The target is the RNase III domain of Ribonuclease 3 from Acinetobacter baumannii.

Target sequence: DPRLLSRIGYQFKQPELLQLALTHRSVSHKYNYERLEFLGDSLLGMIIANYLYHAYPHENEGRLTRMRATLVRQEALGKIATDLQLSRCLILSTGELKSGGHHRESILADTVEAIIGAIYLDSS

Starting minibinder sequence: MTLFEILNRRIDELEKRVAGRDDPARRAIRYARSQLKKYARDSKGWEQLAFMILMLAILQYLADEFDEDGDERRRRRRRRR

Modelled complex:
Amino acid sequence: DPRLLSRIGYQFKQPELLQLALTHRSVSHKYNYERLEFLGDSLLGMIIANYLYHAYPHENEGRLTRMRATLVRQEALGKIATDLQLSRCLILSTGELKSGGHHRESILADTVEAIIGAIYLDSS
Amino acid sequence: MTLFEILNRRIDELEKRVAGRDDPARRAIRYARSQLKKYARDSKGWEQLAFMILMLAILQYLADEFDEDGDERRRRRRRRR
Repeated sequence: DPRLLSRIGYQFKQPELLQLALTHRSVSHKYNYERLEFLGDSLLGMIIANYLYHAYPHENEGRLTRMRATLVRQEALGKIATDLQLSRCLILSTGELKSGGHHRESILADTVEAIIGAIYLDSS
Repeated sequence: MTLFEILNRRIDELEKRVAGRDDPARRAIRYARSQLKKYARDSKGWEQLAFMILMLAILQYLADEFDEDGDERRRRRRRRR
């Protein structure tokens, strides 16, 4: 979806990576976003940790850890998915779609992280 | 319409809400602006997206904390068992 690429501001060299990031396990147990989500979670965590380290130089590690957990809550990622209009871009099975999967906050949040992972692989 | 444009609008709106305050929220907003300037010229793809996601999450959190509905919710919760 070229409108999604415009909203993200990134041009994929390997469009199959974006397709994989948008594919829920209901479509394919082998080819889905879960491994990209795993990677993206770590990458987002690094950016957040770097921000917190510099912005709060007097806070101890325990405090920084709690702040990070609050910032990457599923609710926050779900709202970002709405800003990206991801619901219409998801690749879901007919059954998952019928049950409302394209609006499920957990799937939308997972997809945000998977897109980060996909861009990382495409740009490295 | 882009995530970058959405982020800039939300930063501007929140900056007005914290104007004249001397607290960590202002520092977070200043840091977000400085980082946004840096990334506006240097597209690094995933880092830029992850940063924009972080800033939107921070701004959402701050907006919820300063919202009048949030204040009312805290008062209602204090009166419950």

All structures and binding outcomes here are computed predictions, not measurements.

## Round 1

Does the binder variant M1L+A50M outperform the starting design?

Prediction: No, it does far worse. Binder M1 only grazes target R7, while A50, in helix 3, sits against target I47. The variant cannot be placed reliably on the target, so crowding by the longer M50 is only a possible cause.

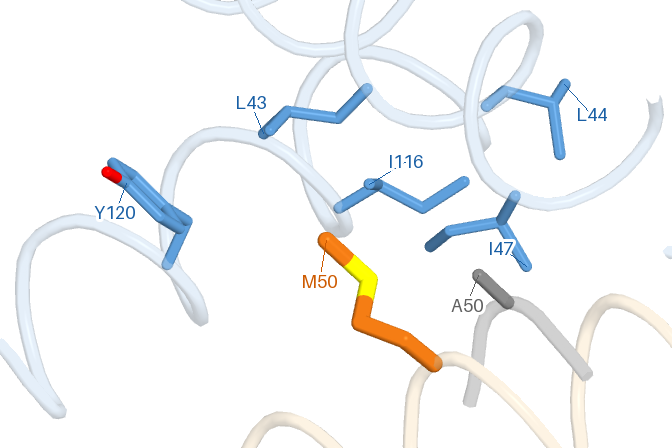
A50M near target I47 and I116, with the old side chain gray, the new one orange and target residues blue. Only one of the repeated predictions is pictured each time, with dashes for its possible hydrogen bonds; only those that persist from model to model count as bonds in the text.

## Round 2

How does I53V+A57L stack up against the starting design?

Prediction: Roughly level, so neither substitution is kept. Shortening binder I53 preserves contact with target L44 and I80 but gives up V112 and I116. The larger binder L57 trades target L71 for V72, A76 and I80. A loss and a gain in packing may cancel.

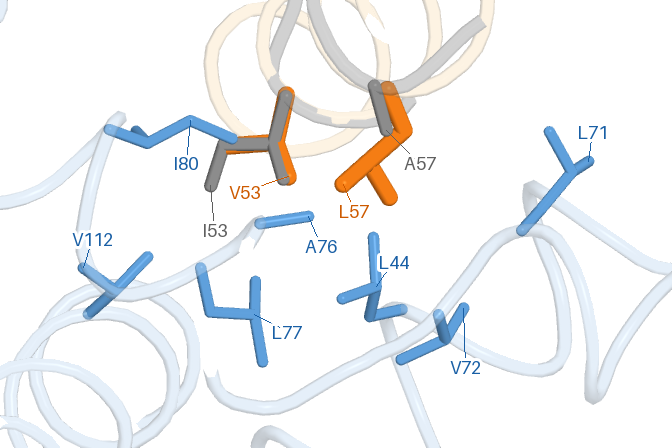
I53V+A57L among target L44, L71, A76, I80 and V112.

## Round 3

Is R10Q+Y31M likely to gain or lose affinity?

Prediction: Likely to lose it. Binder R10, in helix 1, forms a salt bridge with target D83, and binder Y31, in helix 2, lies against target Y51. The substitutions remove a charge and an aromatic ring. Either could matter, but no dependable bound structure emerges.

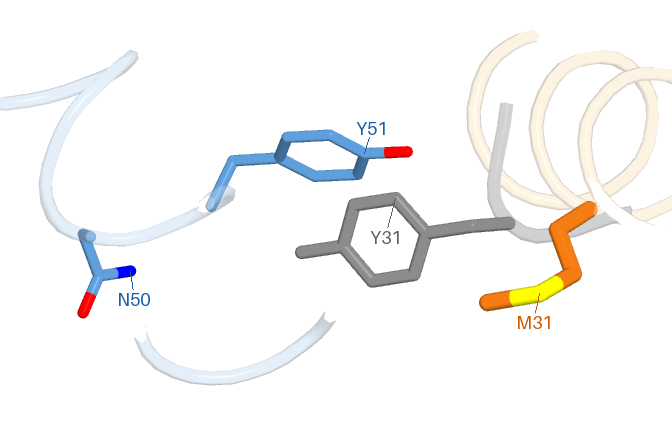
Y31M beside target N50 and Y51.

## Round 4

Where does L3E+I53Y belong: stronger binder, weaker binder or no change?

Prediction: A far weaker binder. Binder L3 touches target L84 and shares a backbone hydrogen bond with target R7, while binder I53 sits among aliphatic side chains. A charge and a bulky ring may suit these greasy sites poorly, though the variant's placement is uncertain.

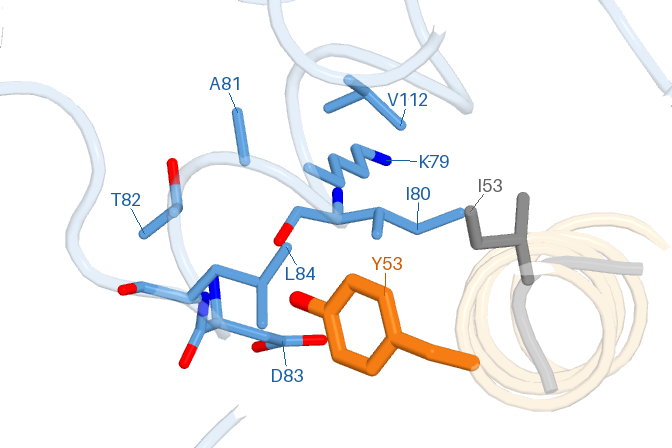
I53Y laid onto the earlier design's pose, near target I80, L84 and V112.

## Round 5

Is G45P+L62I affinity-enhancing, affinity-reducing or neutral?

Prediction: Affinity-enhancing, and this becomes the best design so far. Binder G45 only brushes target Y10 and I119, whereas P45 rests against target Y10 and S123. Proline adds nonpolar surface and may steady the beginning of helix 3. Binder position 62 makes no lasting contact either way, so proline is the likelier contributor, though it is not tested alone.

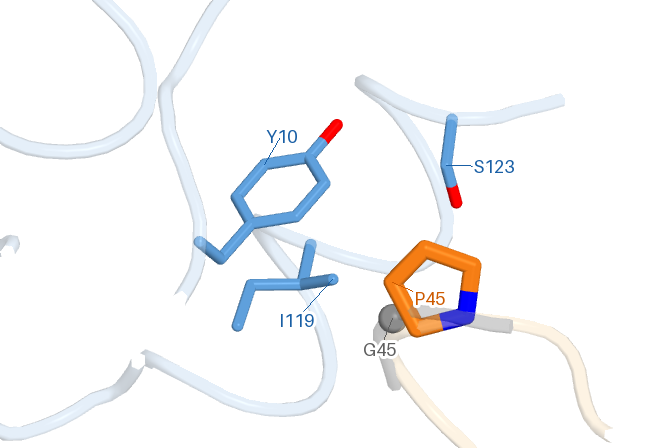
G45P with target Y10, I119 and S123.

## Round 6

Would ordering A28E+A57L give you a better binder than you have now?

Prediction: Yes, and both substitutions carry forward. Binder E28 reaches target Y56, which alanine does not. Binder L57 keeps alanine's contact with target L71 and adds A76, L77 and I80, plausibly filling a hydrophobic hollow. Helix 2 also gains contacts with target Y51 and A55. Either substitution could be responsible.

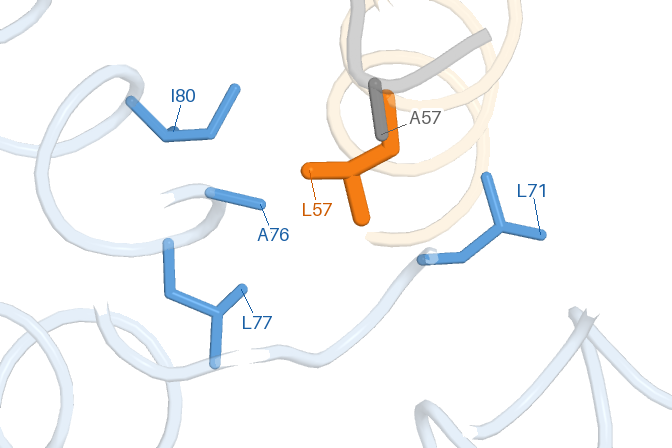
A57L among target L71, A76, L77 and I80.

## Round 7

Does I6N+Q60W outperform the best design so far?

Prediction: No, it falls far short. Binder position 6 swaps packing against target D83 for a hydrogen bond. Binder W60 leans on target A76 and K79, where glutamine hardly reaches K79. Farther along, binder Y61 loses target L71, and binder E65 loses its salt bridge to target R63, suggesting that helix 3 is disturbed.

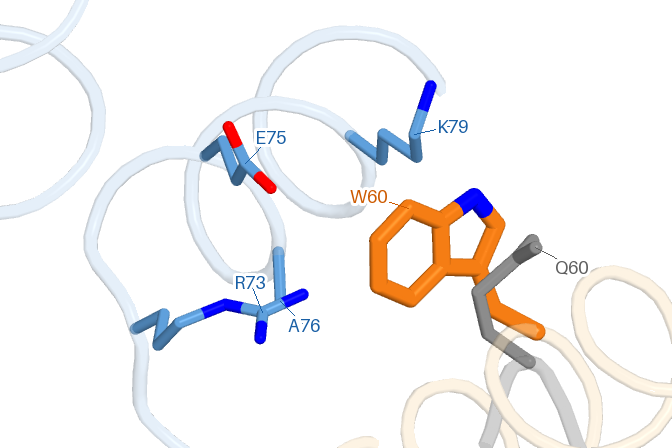
Q60W near target A76 and K79.

## Round 8

How does P45A+Y61G compare with the best design so far?

Prediction: Behind it. Binder A45 holds target Y10 but releases S123. Binder Y61 hydrogen-bonds to target R63 and covers M67, T70 and L71, and glycine does none of this. Lost packing and a more flexible helix are both plausible costs.

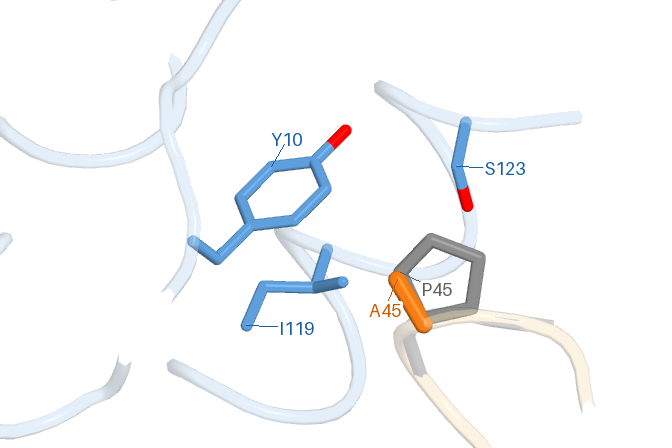
P45A with target Y10, I119 and S123.

## Round 9

Should I53Y+L56M be expected to gain or lose affinity?

Prediction: To lose it. Binder Y53 still meets target I80 but exchanges I116 for V112. Binder M56 touches target I80 just as leucine does. The flat, polar-tipped tyrosine may fit this aliphatic patch less well, although methionine could share the blame.

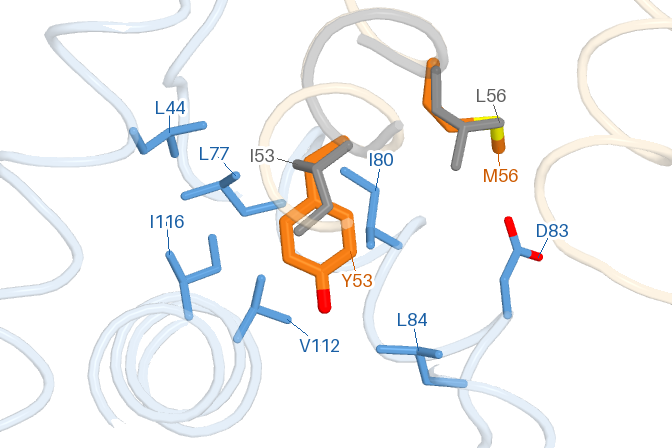
I53Y+L56M near target I80, V112 and I116.

## Round 10

Does R10G+L57A make a stronger binder, a weaker one or no change?

Prediction: A weaker binder. Binder G10 cannot form arginine's salt bridge with target D83. Binder A57 retreats from target A76, L77 and I80, keeping only L71. This fits a useful role for leucine, but the two losses cannot be separated.

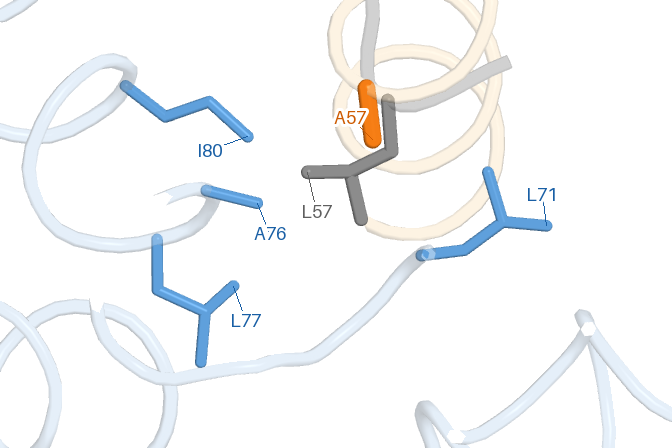
L57A among target L71, A76, L77 and I80.

## Round 11

Would you class Y31N+P45T as affinity-enhancing, affinity-reducing or neutral?

Prediction: Strongly affinity-reducing. Binder Y31 spans target Y51 and A55, while the small, polar asparagine scarcely reaches Y51. Binder T45 gives up proline's contacts with target Y10 and S123 and only skims I119. Loosening two separate patches may explain the large drop.

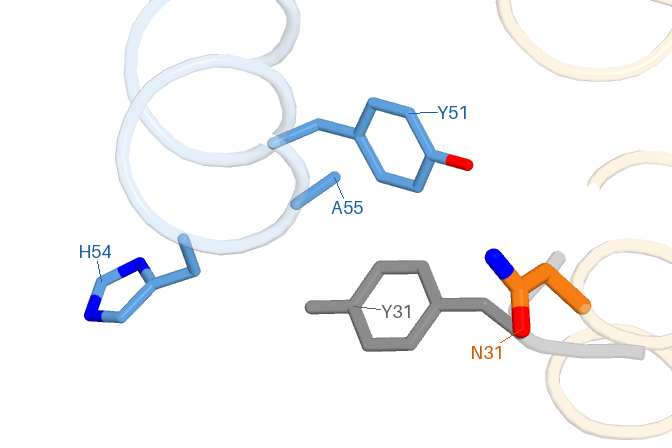
Y31N beside target Y51, H54 and A55.

## Round 12

Would switching to L54I+L56V give you a better binder?

Prediction: No, a worse one. Binder I54 keeps target I47 and I48 but trades Y51 for L44, and binder V56 stays on target I80. Binder L49 also loses target I116. Both new residues branch close to the backbone, which may suit this helix less well than leucine.

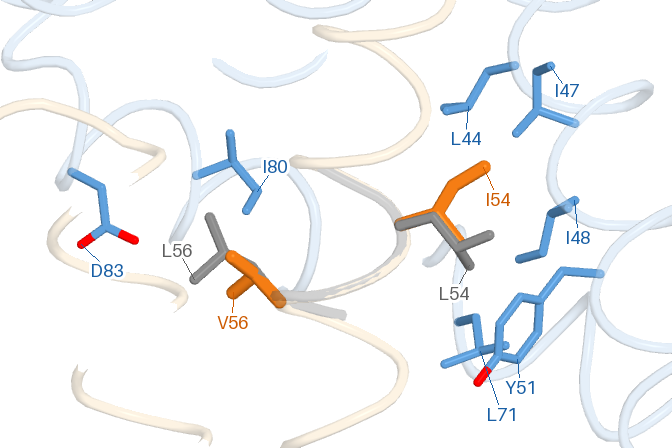
L54I+L56V with target L44, I47, I48, Y51 and I80.

## Round 13

Is it fair to say that M52V+Y61F beats the best design so far?

Prediction: No, it is on par and is not kept. Binder V52 loses only a glancing touch on target I8. Binder F61 drops the hydrogen bond to target R63 but still covers M67, T70 and L71, suggesting that the ring matters more than its hydroxyl.

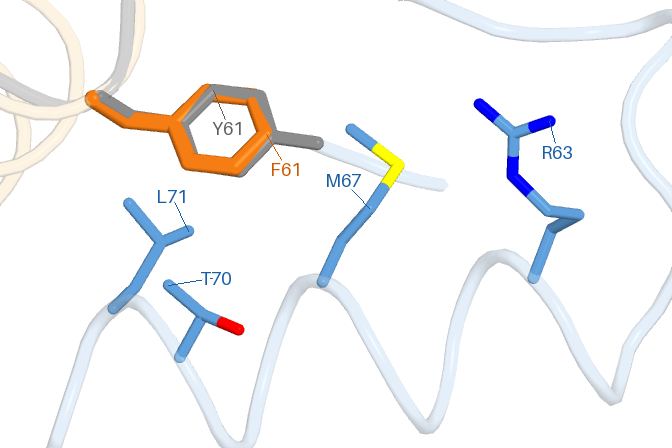
Y61F with target R63, M67, T70 and L71.

## Round 14

Where does Q48K+L49V stand against the best design so far?

Prediction: Ahead of it, and both substitutions are kept. Binder V49 retains target I8 and moves from I116 to I119, while binder position 48 has no stable contact before or after. Binder E28 gains a hydrogen bond to target Y56, and binder E65 loses its salt bridge to target R63. These exchanges do not clearly explain the gain.

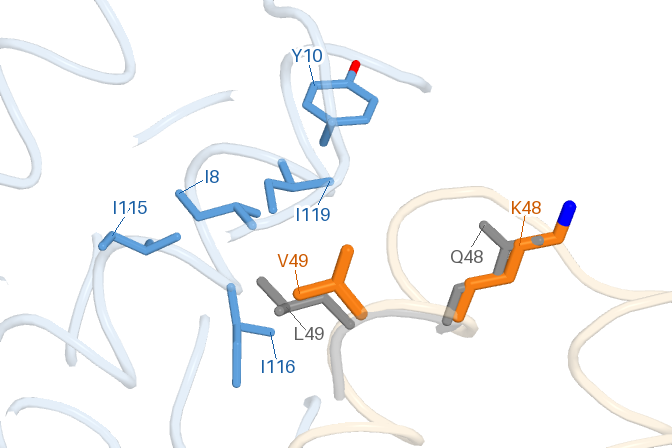
Q48K+L49V near target I8, I116 and I119.

## Round 15

Is affinity likely to rise or fall with T2S+I53V?

Prediction: Likely to fall. Binder S2 settles against target R7, which threonine only grazes. Binder V53 keeps target I80 but swaps I116 for L44, and binder Y61 loses target R63 and M67. The shorter valine may seat helix 3 differently.

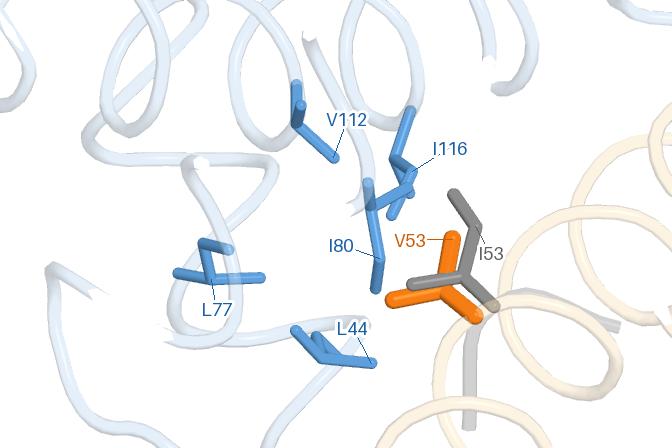
I53V among target L44, I80 and I116.

## Round 16

Which bin fits I29F+I53V: stronger binder, weaker binder or no change?

Prediction: Weaker binder. Binder position 29 has no lasting target contact in either form. Binder V53 touches target L44, I80 and V112 but again misses I116. A repeated loss with a different partner points toward valine as the cause.

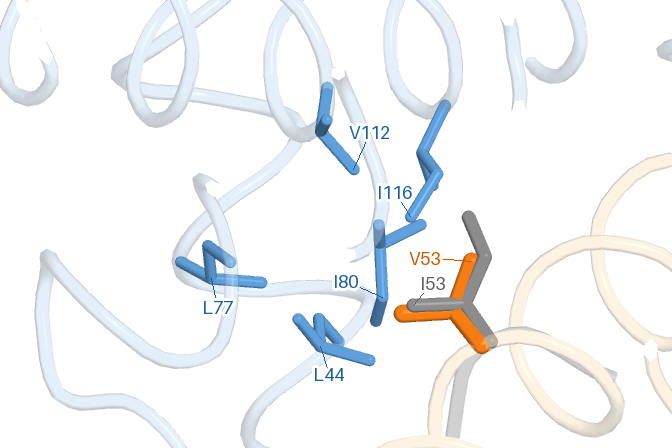
I53V with target L44, I80, V112 and I116.

## Round 17

Does I53V+D69E enhance affinity, reduce it or leave it alone?

Prediction: It reduces affinity. Neither acid at binder position 69 steadily engages the target. Binder V53 gains target L44 and V112 at the expense of I116, and binder Y61 loses target R63 and M67. The new neighbors apparently do not replace isoleucine's fit.

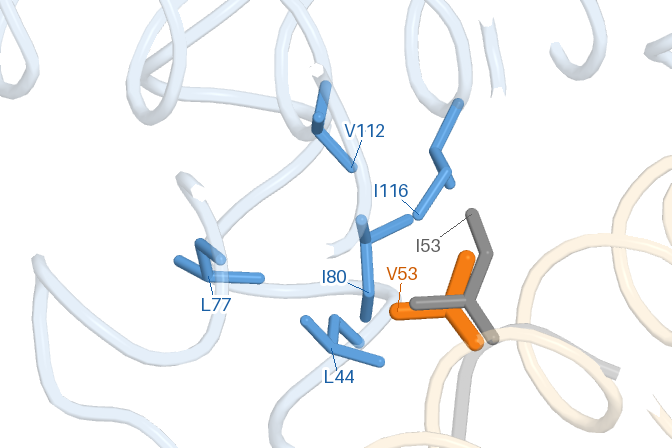
I53V surrounded by target L44, L77, I80, V112 and I116.

## Round 18

Would A50Q+L56F be a better binder to order?

Prediction: No, a far worse one. Binder Q50 adds target I47 to alanine's contact with I116, and binder F56 adds target D83 to I80. Meanwhile, binder W46 loses target L43, and binder I6 loses target D83. Forcing a polar amide between isoleucines is probably costly, though the phenylalanine may also crowd its neighbors.

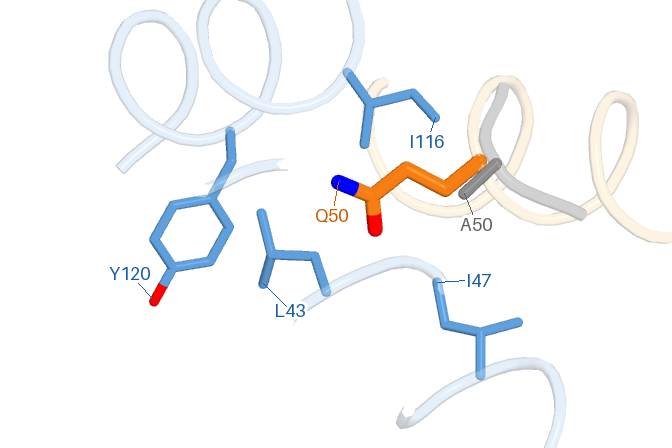
A50Q among target L43, I47, I116 and Y120.

## Round 19

Does F51I+I53V do better than the best design so far?

Prediction: No, it underperforms. Binder position 51 shifts from target Y51 to I47, and binder V53 exchanges target I116 for L44. Binder V49 and L57 also lose target I8 and L71, respectively, suggesting a poorer fit along helix 3.

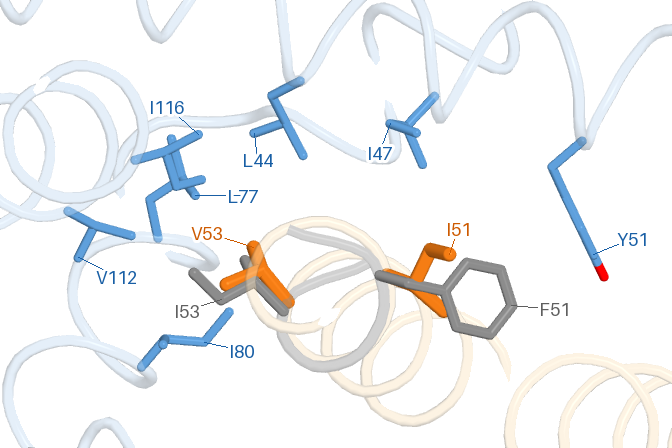
F51I+I53V near target L44, I47, Y51, I80 and I116.

## The final design

The best design overall carries A28E+G45P+Q48K+L49V+A57L+L62I and is predicted to bind far better than the start, with a confidently modelled interface.

Final sequence: MTLFEILNRRIDELEKRVAGRDDPARREIRYARSQLKKYARDSKPWEKVAFMILMLLILQYIADEFDEDGDERRRRRRRRR

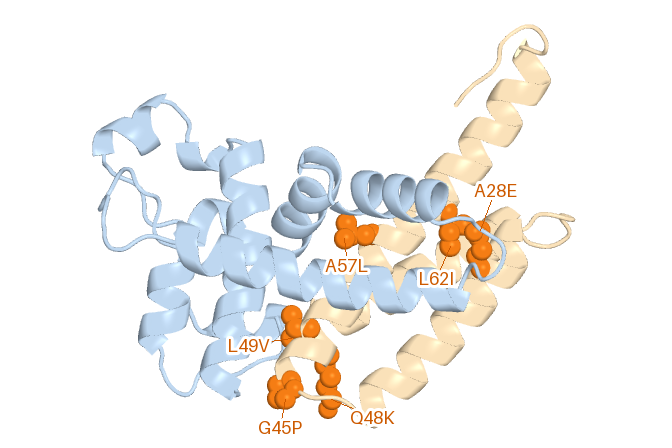
The final complex, with the target pale blue, the binder pale orange and side chains that differ from the start as orange spheres.

## What this target wants

The predictions favor a closely fitted hydrophobic face on binder helix 3, although paired substitutions make each preference an inference. Binder W46, never varied, covers target L43, M46, I47, I119 and Y120. Around it, the favored binder residues are proline at 45, valine at 49, a small alanine at 50 and leucines at 54 and 56. Binder I53 bridges target I80 and I116, and binder L57 fills the space by target L71, A76, L77 and I80. Binder position 61 appears to need a ring, with or without a hydroxyl.

On the flanks, the predictions favor an aromatic binder Y31 against target Y51, binder E28 reaching target Y56, and a positive binder R10 paired with target D83. They disfavor designs that enlarge binder position 50, put valine or tyrosine at 53, shrink 31, 57 or 61, or bring a charge to 3 or tryptophan to 60. Extra contacts seem to help only when the side chain suits the shape and chemistry of its site.